Interviewer: The target is a C1q domain-containing protein from the Bacillus cereus group, possibly just one domain of it: MIQSAFRATINQSQTIGTTFTKVLFPQELFDLNNEYNPATSTFVPAQRGVYLVQATISITQSGATTSGTNLEIWVNGNAVAVETESVPIDAPLVNTITVSAILSLFGGNTVEIFAFNLPVSLNTLKDIAFVHFEAARFPSPTE

The starting binder is a nanobody: EVQLVESGGGVVQPGGSLRLSCVASRIDHKLYYVAWYRQTPGNQRDWLATIYRGDKTLYADSVKGRFTVSRDNAKNTVYLQMNSLRPEDTALYYCRDLKTDYWGQGTLVTVSS

Folding the sequences together gives this model.
């Protein structure tokens, strides 16, 4: 039986820039198959299979202008899931955005989270409930 | 290496229209995320509009309703349609590829009577 799942979070606020920024999740909460590298914030499944992958970030709104946040799951450097959310000037002070996908992955694939915000850089919260990256493998063929 | 090239700038009377184009120097470099900016002398570049992958768009309040950003995937070109131009729209206009953070050289728009 293959046990493959991890969850990680951020331990300090991170600035999400105005061009693609790798989102870092250096605090590993669990990693059942030693597939998550917290130093690079990269998930590398050991075996082929079907995985649920998701990430959530929560950012502090600037309040000065309409803004747009783009959050993506990248597999081997290519976007495979994209979530884009725009918020008006009078939106709440904290905005949460989530991207998720069910993906067919091969062993050795790299899975990373990237984001950007326009027109200005914004900071994430640092709470586990508001910023996290996780994956789990469904029962699925390894070949 | 990818370079961006803006074109379509020129001189126009108030109330007129111009369409700017942004292309990448390499045909295989897709322009999925492009933002338009403008700059007047002595000032920072001001963000105007963004087109996201999937053609969602976002506009600065100062140009909303007058400017429209669009993409022609067959030509790998992003456009900025500028209508109802005003003298305060006089500036050097840039496109920016958000994936690589490359900028074009700019195209000058002058709105004068």
């Amino acid at each position: 039986m293959i046990q493959s799942a991890f969850r990680a979070t951020i331990n300090q606020s991170q600035t999400i820039g105005t061009t693609f920024t790798k989102v870092l999740f250096p605090q590993e909460l669990f990693d059942l198959n030693n597939e998550y590298n917290p130093a690079t914030s990269t998930f590398v499944p050991a075996q082929r299979g079907v995985y649920l992958v998701q990430a959530t970030i929560s950012i502090t709104q600037s309040g000065a202008t309409t803004s747009g946040t783009n959050l993506e799951i990248w597999v081997n450097g290519n976007a495979v899931a994209v979530e884009t959310e725009s918020v008006p000037i009078d939106a709440p002070l904290v905005n949460t955005i989530t991207v998720s996908a069910i993906l067919s992955l091969f062993g050795g694939n790299t899975v990373e989270i990237f984001a950007f915000n326009l027109p200005v850089s914004l900071n994430t919260l640092k709470d586990i409930a508001f910023v996290h990256f996780e994956a789990a493998r469904f029962p699925s063929p390894t070949e | 290496e990818v370079q961006l090239v803006e074109s379509g700038g020129g001189v126009v009377q108030p109330g007129g229209s111009l369409r700017l184009s942004c292309v990448a120097s390499r045909i295989d470099h897709k322009l999925y995320y492009v933002a338009w900016y403008r700059q007047t002398p002595g000032n920072q570049r001001d963000w105007l509009a963004t087109i996201y992958r999937g053609d969602k768009t976002l506009y600065a309040d100062s140009v909303k309703g007058r400017f429209t950003v669009s993409r022609d995937n067959a030509k790998n070109t992003v456009y900025l349609q500028m209508n109802s131009l005003r003298p305060e729209d006089t500036a050097l206009y840039y496109c920016r590829d958000l994936k690589t953070d490359y900028w074009g050289q700019g195209t000058l728009v002058t709105v004068s009577s």

Where do they meet?

Designer: On a surface of target strands and loops. The binder's Y33 and Y52 lie against target N70 and F116, while CDR3, its third binding loop, reaches the target loop holding T18, T19 and F20. Numbering is sequential along each chain, not by an antibody scheme. All structures and binding outcomes here are computed, and none is measured.

Interviewer: With the starting design as the current lead, I'm curious whether Y52F with K56R holds the target more firmly.

Designer: No, less firmly, by prediction. In CDR2, F52 still rests on target N70, T84 and F116. R56 keeps the hydrogen bond to the backbone of target T84 and adds one to S86. The contacts don't explain the decline.

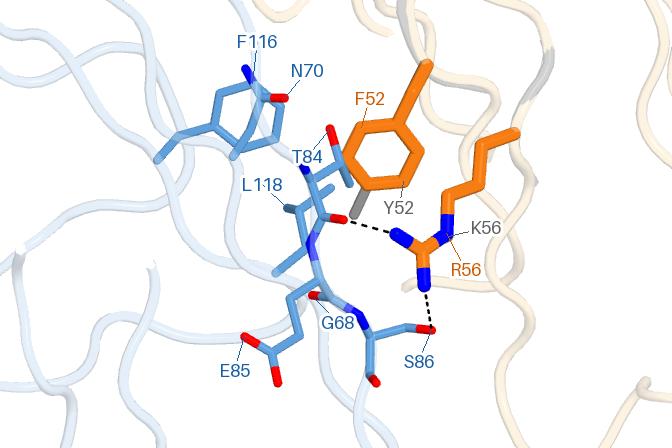
Y52F and K56R near target N70, T84, S86 and F116, with old side chains gray, new ones orange and target residues blue. Throughout, dashed lines are the polar contacts of just the one model drawn; only those that persist from model to model count as bonds in the text.

Interviewer: Suppose L58T and D101S are introduced. What happens to binding?

Designer: It is predicted to weaken greatly. L58 in CDR2 lies against target T66 and S67, and D101 in CDR3 against target T19. Both replacements are smaller and may sacrifice packing, but the mutant has no reliable placement to inspect.

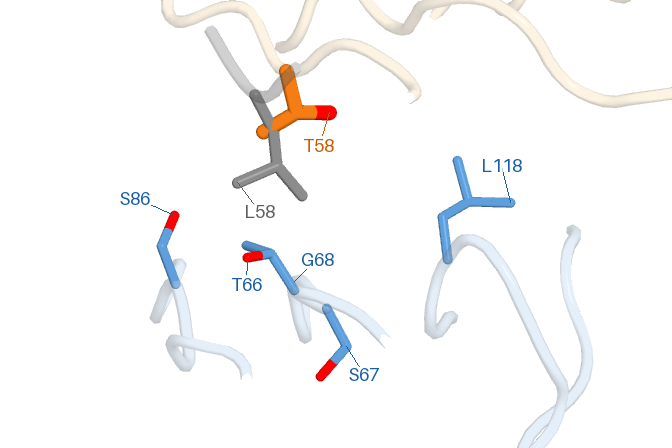
L58T near target T66, S67 and S86.

Interviewer: Is the K56R, L58V, L98Y mutant worse at binding than the current lead?

Designer: Yes, far worse in the prediction, which cannot place it with confidence. L98 in CDR3 packs against target F116 and L118, and its backbone hydrogen-bonds to target T19. Tyrosine may be too bulky there, though the two CDR2 replacements could also contribute.

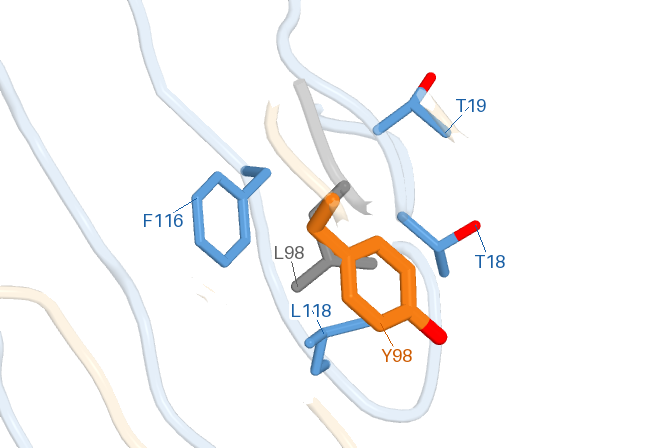
L98Y near target T19, F116 and L118.

Interviewer: Would Y33P, L98R and D101S tighten or loosen the grip?

Designer: Loosen it sharply, the model suggests, leaving the binding geometry uncertain. Y33 in CDR1 packs against target F20, N70 and F116 and hydrogen-bonds to N70 and E72. Proline offers neither the aromatic ring nor the hydroxyl, R98 brings charge to a hydrophobic patch, and S101 shortens the side chain that meets target T19.

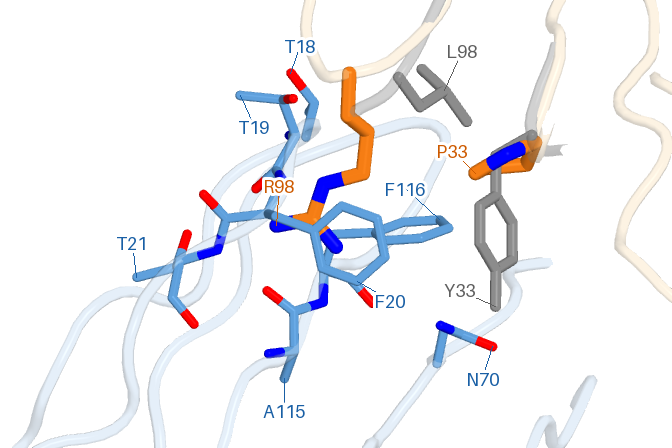
L98R and Y33P overlaid on the current lead's pose, near target T19, F20, N70 and F116.

Interviewer: Were the binder to carry T50Y and R96K, how would it fare?

Designer: Far worse than the current lead, by prediction, with no trustworthy pose. T50 in CDR2 touches target L118, and R96 in CDR3 hydrogen-bonds to target T18. Tyrosine could crowd the first contact and lysine could alter the second, but their effects can't be separated.

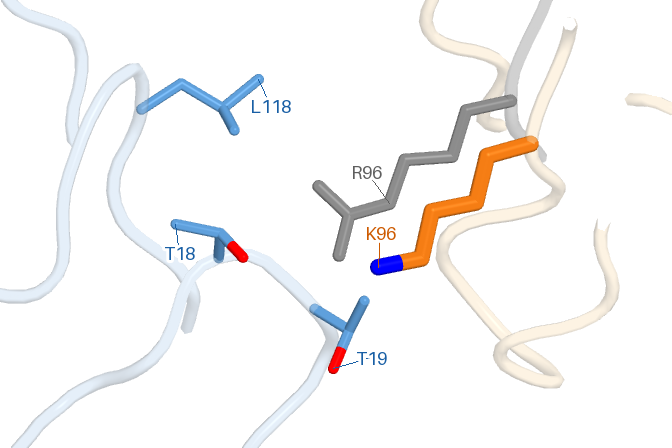
R96K near target T18 and T19.

Interviewer: Do Y52N, L58Y and L98Y leave the target bound more firmly?

Designer: No, much less firmly as modelled, and the docking is unresolved. N52 gives up the ring that covers target N70, T84 and F116, while both leucines become larger aromatics. The mutant may be underfilled in one place and crowded in others.

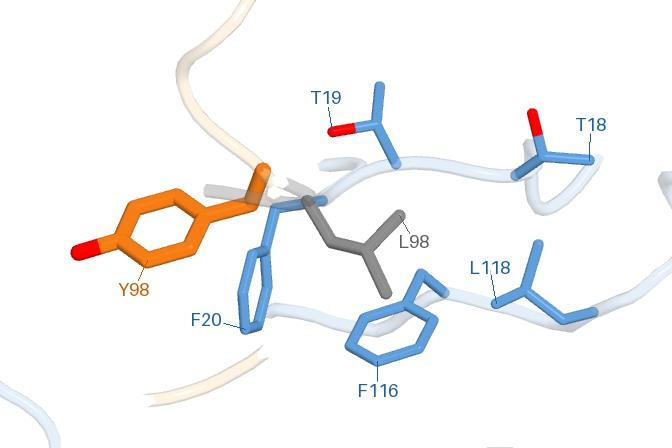
L98Y overlaid on the current lead's pose, near target F20, F116 and L118.

Interviewer: Suppose L98Y comes with K99R. What happens then?

Designer: Binding is expected to fall steeply, and no dependable complex emerges. K99 in CDR3 leans on target F20, and arginine preserves its charge. That mild companion makes tyrosine beside target F116 and L118 the likelier cause, though it isn't isolated.

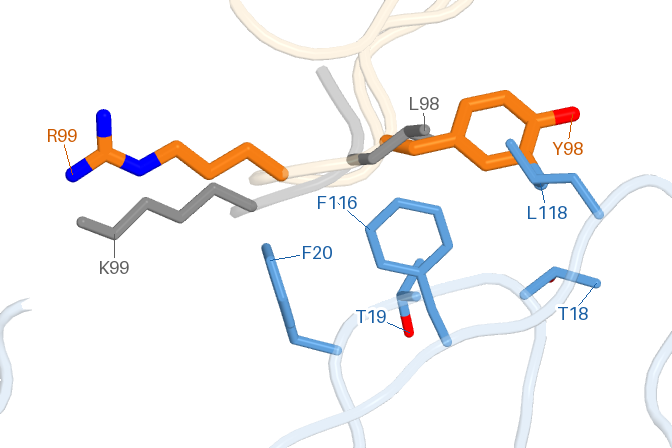
L98Y and K99R near target T19, F20, F116 and L118.

Interviewer: Is the K99Y, D101N mutant a worse binder?

Designer: No, it is computed to be about equivalent, so the current lead stays. Y99 keeps target F20, reaches W74 and hydrogen-bonds to E72, while N101 still meets target T19. The original charges seem dispensable as a pair, yet the added contacts bring no net gain.

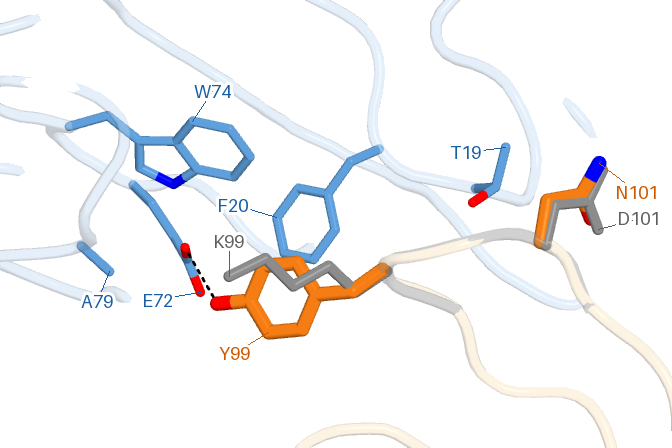
K99Y and D101N near target T19, F20, E72 and W74.

Interviewer: Would R53K, L58F and L98I tighten or loosen the grip?

Designer: Neither, by prediction, and they aren't carried forward. In CDR2, K53 loses a faint touch on target A79, and F58 trades target T66 and S67 for G68, T84, E85 and S86. I98 preserves leucine's contacts and adds packing on target T19, suggesting that an aliphatic side chain of this size fits.

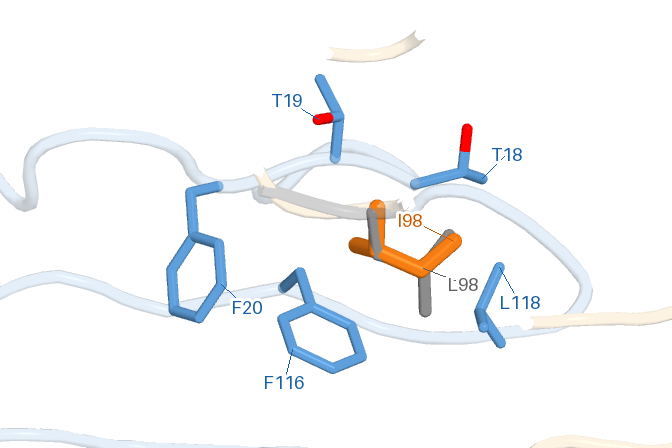
L98I near target T19, F116 and L118.

Interviewer: How would a binder carrying Y33R and D101E fare?

Designer: Much worse, the model indicates, with no settled orientation. Arginine might seem a partner for target E72, but it removes the ring lying against target F20 and F116, a plausible cost. E101 also lengthens the side chain beside target T19.

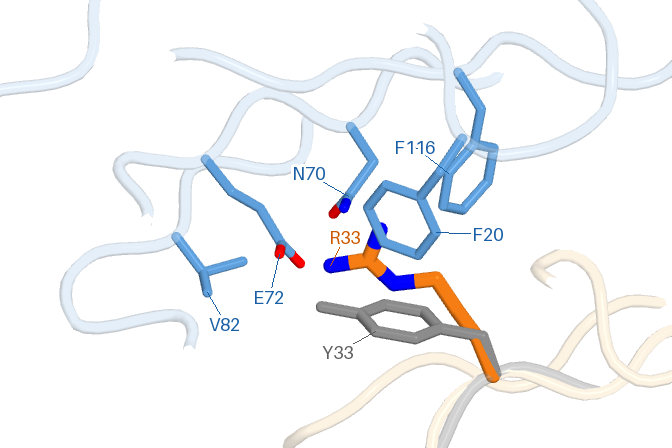
Y33R overlaid on the current lead's pose, near target F20, N70, E72 and F116.

Interviewer: I'm curious whether Y52D, R53Y and D101G give a firmer hold.

Designer: No, the predicted hold is far weaker, and its geometry is unclear. D52 puts a short, charged group where a ring meets target F116, which seems a poor match. G101 removes the side chain at target T19, while R53 has only a glancing contact with target A79 to lose.

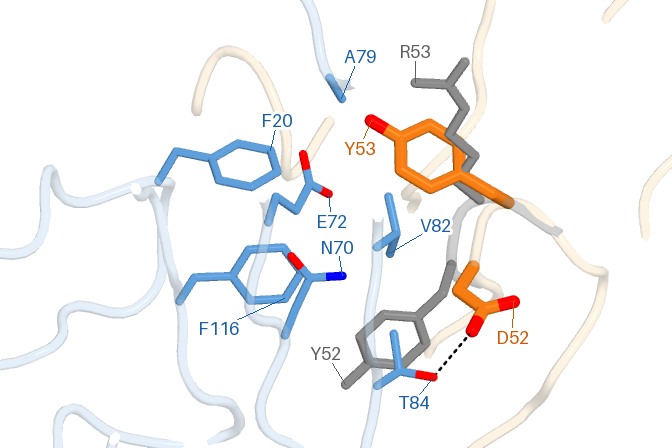
Y52D and R53Y near target N70, A79, T84 and F116.

Interviewer: Suppose Y52G and D101F go in. What happens to binding?

Designer: It drops markedly in the prediction, without a convincing bound arrangement. Glycine has no side chain to cover target N70, T84 and F116, and may make CDR2 more flexible. F101 adds bulk beside target T19, so either could be responsible.

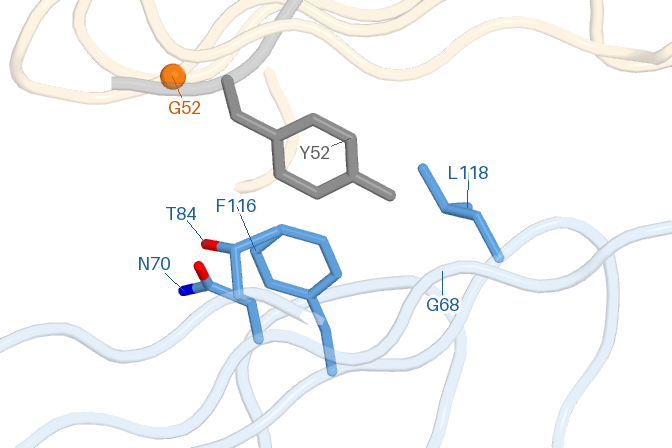
Y52G near target N70, T84 and F116.

Interviewer: Is the Y52M, L58T mutant worse than the current lead?

Designer: Yes, it is predicted to be worse. M52 still reaches target N70, T84 and F116, and the binder's Y33 gains packing on target E72. But T58 leaves target T66 and S67 and only grazes S86. That loss may matter, as may exchanging a rigid ring for a flexible chain.

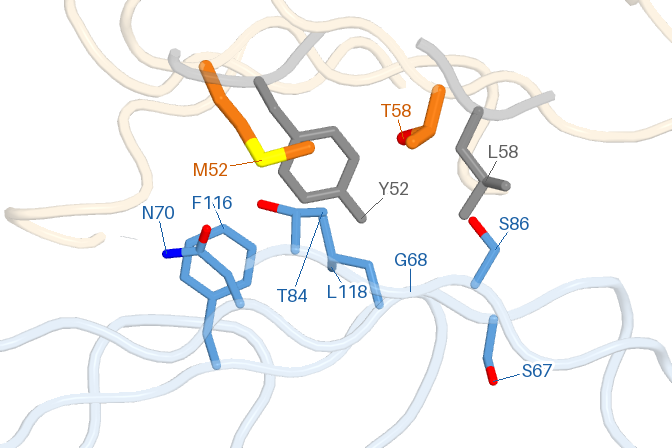
Y52M and L58T near target S67, N70, T84, S86 and F116.

Interviewer: Would Y33F with A35V tighten or loosen the grip?

Designer: Loosen it considerably, as computed, and the mutant can't be positioned reliably. Phenylalanine keeps the ring but lacks the hydroxyl for bonding to target N70 and E72. A35, also in CDR1, just brushes target L118, and valine might crowd its surroundings, so the hydroxyl's importance remains an inference.

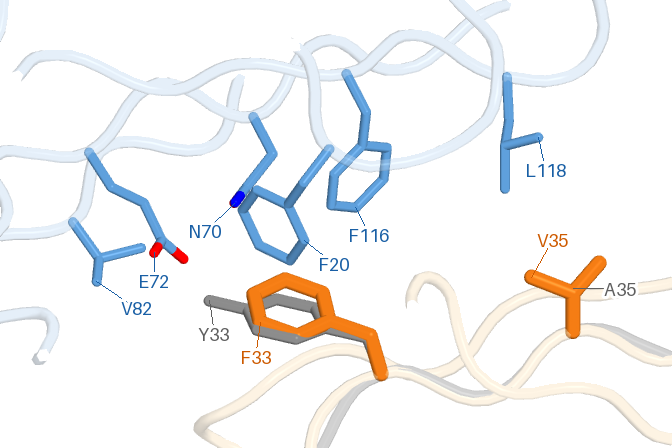
Y33F and A35V overlaid on the current lead's pose, near target N70, E72, F116 and L118.

Interviewer: Were the binder to carry Y52S, K56G and L98I, how would it do?

Designer: Worse than the current lead, by prediction. Neither S52 nor G56 keeps a steady contact, so the ring's packing and the bond to the backbone of target T84 disappear. I98 still engages target T19, F116 and L118, which points toward CDR2 as the cause.

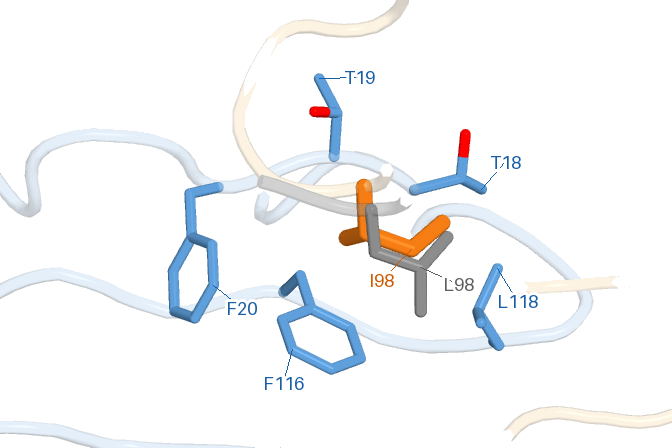
L98I beside target T19, F20, F116 and L118.

Interviewer: Do Y33D and L58D leave the target held more firmly?

Designer: No, far less firmly in the model, with no credible pose. Both replacements turn packing side chains into short acids. D33 may be repelled by target E72, and D58 lacks the hydrocarbon surface that leucine presents to target T66 and S67.

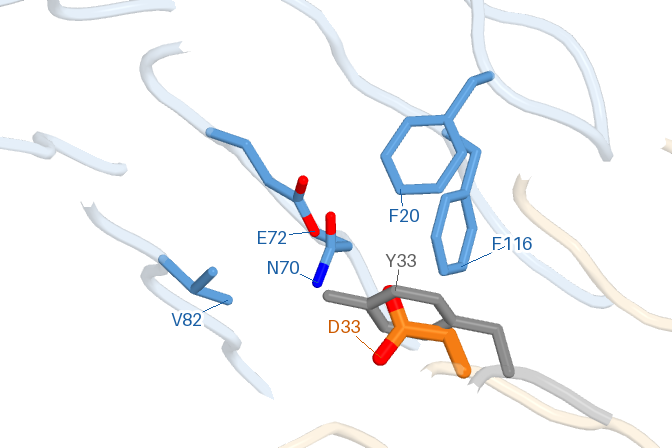
Y33D near target F20, N70, E72 and F116.

Interviewer: Suppose L58I and R96N are introduced. What happens to binding?

Designer: It is predicted to improve, and this mutant becomes the current lead. I58 keeps target S67 and exchanges T66 for S86. N96 lets go of target T18, and the binder's K99 and D101 lose target F20 and T19, respectively. Isoleucine, branching closer to the backbone, may fit better against the serines, but the replacements come together and the contacts don't readily explain the gain.

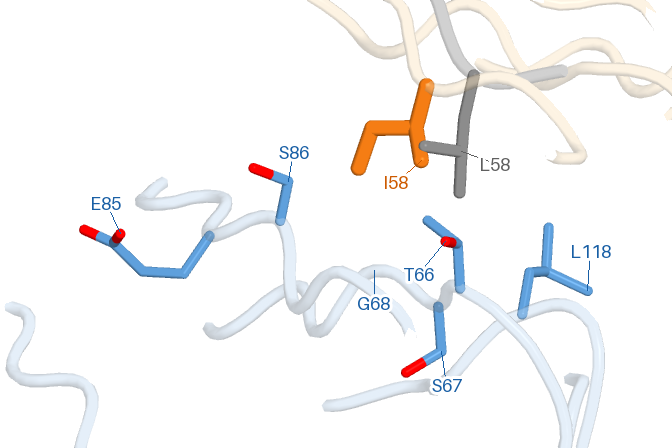
L58I near target T66, S67 and S86.

Interviewer: Is a mutant adding N96R, L98I and K99Q worse than this new lead?

Designer: No, it is predicted to bind better, and it takes over. The restored R96 hydrogen-bonds to target T18 again. I98 keeps target F116 and L118 but drops F20, which L98 touches in the preceding lead. Q99 now rests on target F20, and D101 regains target T19. CDR3 re-engaging that loop may explain the gain, though no single replacement can be credited.

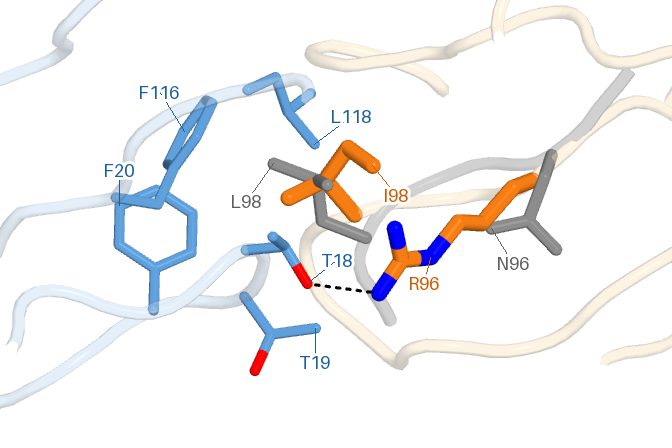
L98I and N96R near target T18, T19, F20, F116 and L118.

Interviewer: Which design is best overall?

Designer: That one, predicted to bind far better than the start, with a confidently modelled interface. It carries L58I, L98I and K99Q: EVQLVESGGGVVQPGGSLRLSCVASRIDHKLYYVAWYRQTPGNQRDWLATIYRGDKTIYADSVKGRFTVSRDNAKNTVYLQMNSLRPEDTALYYCRDIQTDYWGQGTLVTVSS

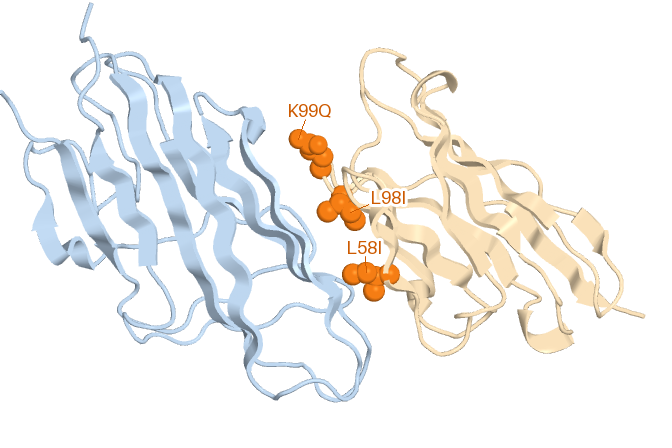
The whole final complex, with the target pale blue, the binder pale orange and the L58I, L98I and K99Q side chains as orange spheres.

Interviewer: So what does this target want from a binder?

Designer: The predictions favor tyrosine at binder positions 33 and 52, both against target N70 and F116, with Y33 also hydrogen-bonding to N70 and E72. Every mutant replacing either fares worse, though always alongside other replacements. They favor medium-sized aliphatic side chains at 58, against target S67 and S86, and at 98, against target F116 and L118, with isoleucine at both in the best design.

Around that core, the binder's K56, D61 and R96 hydrogen-bond to target T84, T66 and T18, respectively, although one improved mutant does without R96. The binder's W47 and T50 cover target P119 and L118. Position 99, facing target F20, appears more permissive, with lysine, tyrosine or glutamine in mutants that hold up.

The predictions argue against tyrosine or arginine at 98, small or acidic side chains at 58, and shrinking either central tyrosine. They also show that an added contact need not mean tighter predicted binding.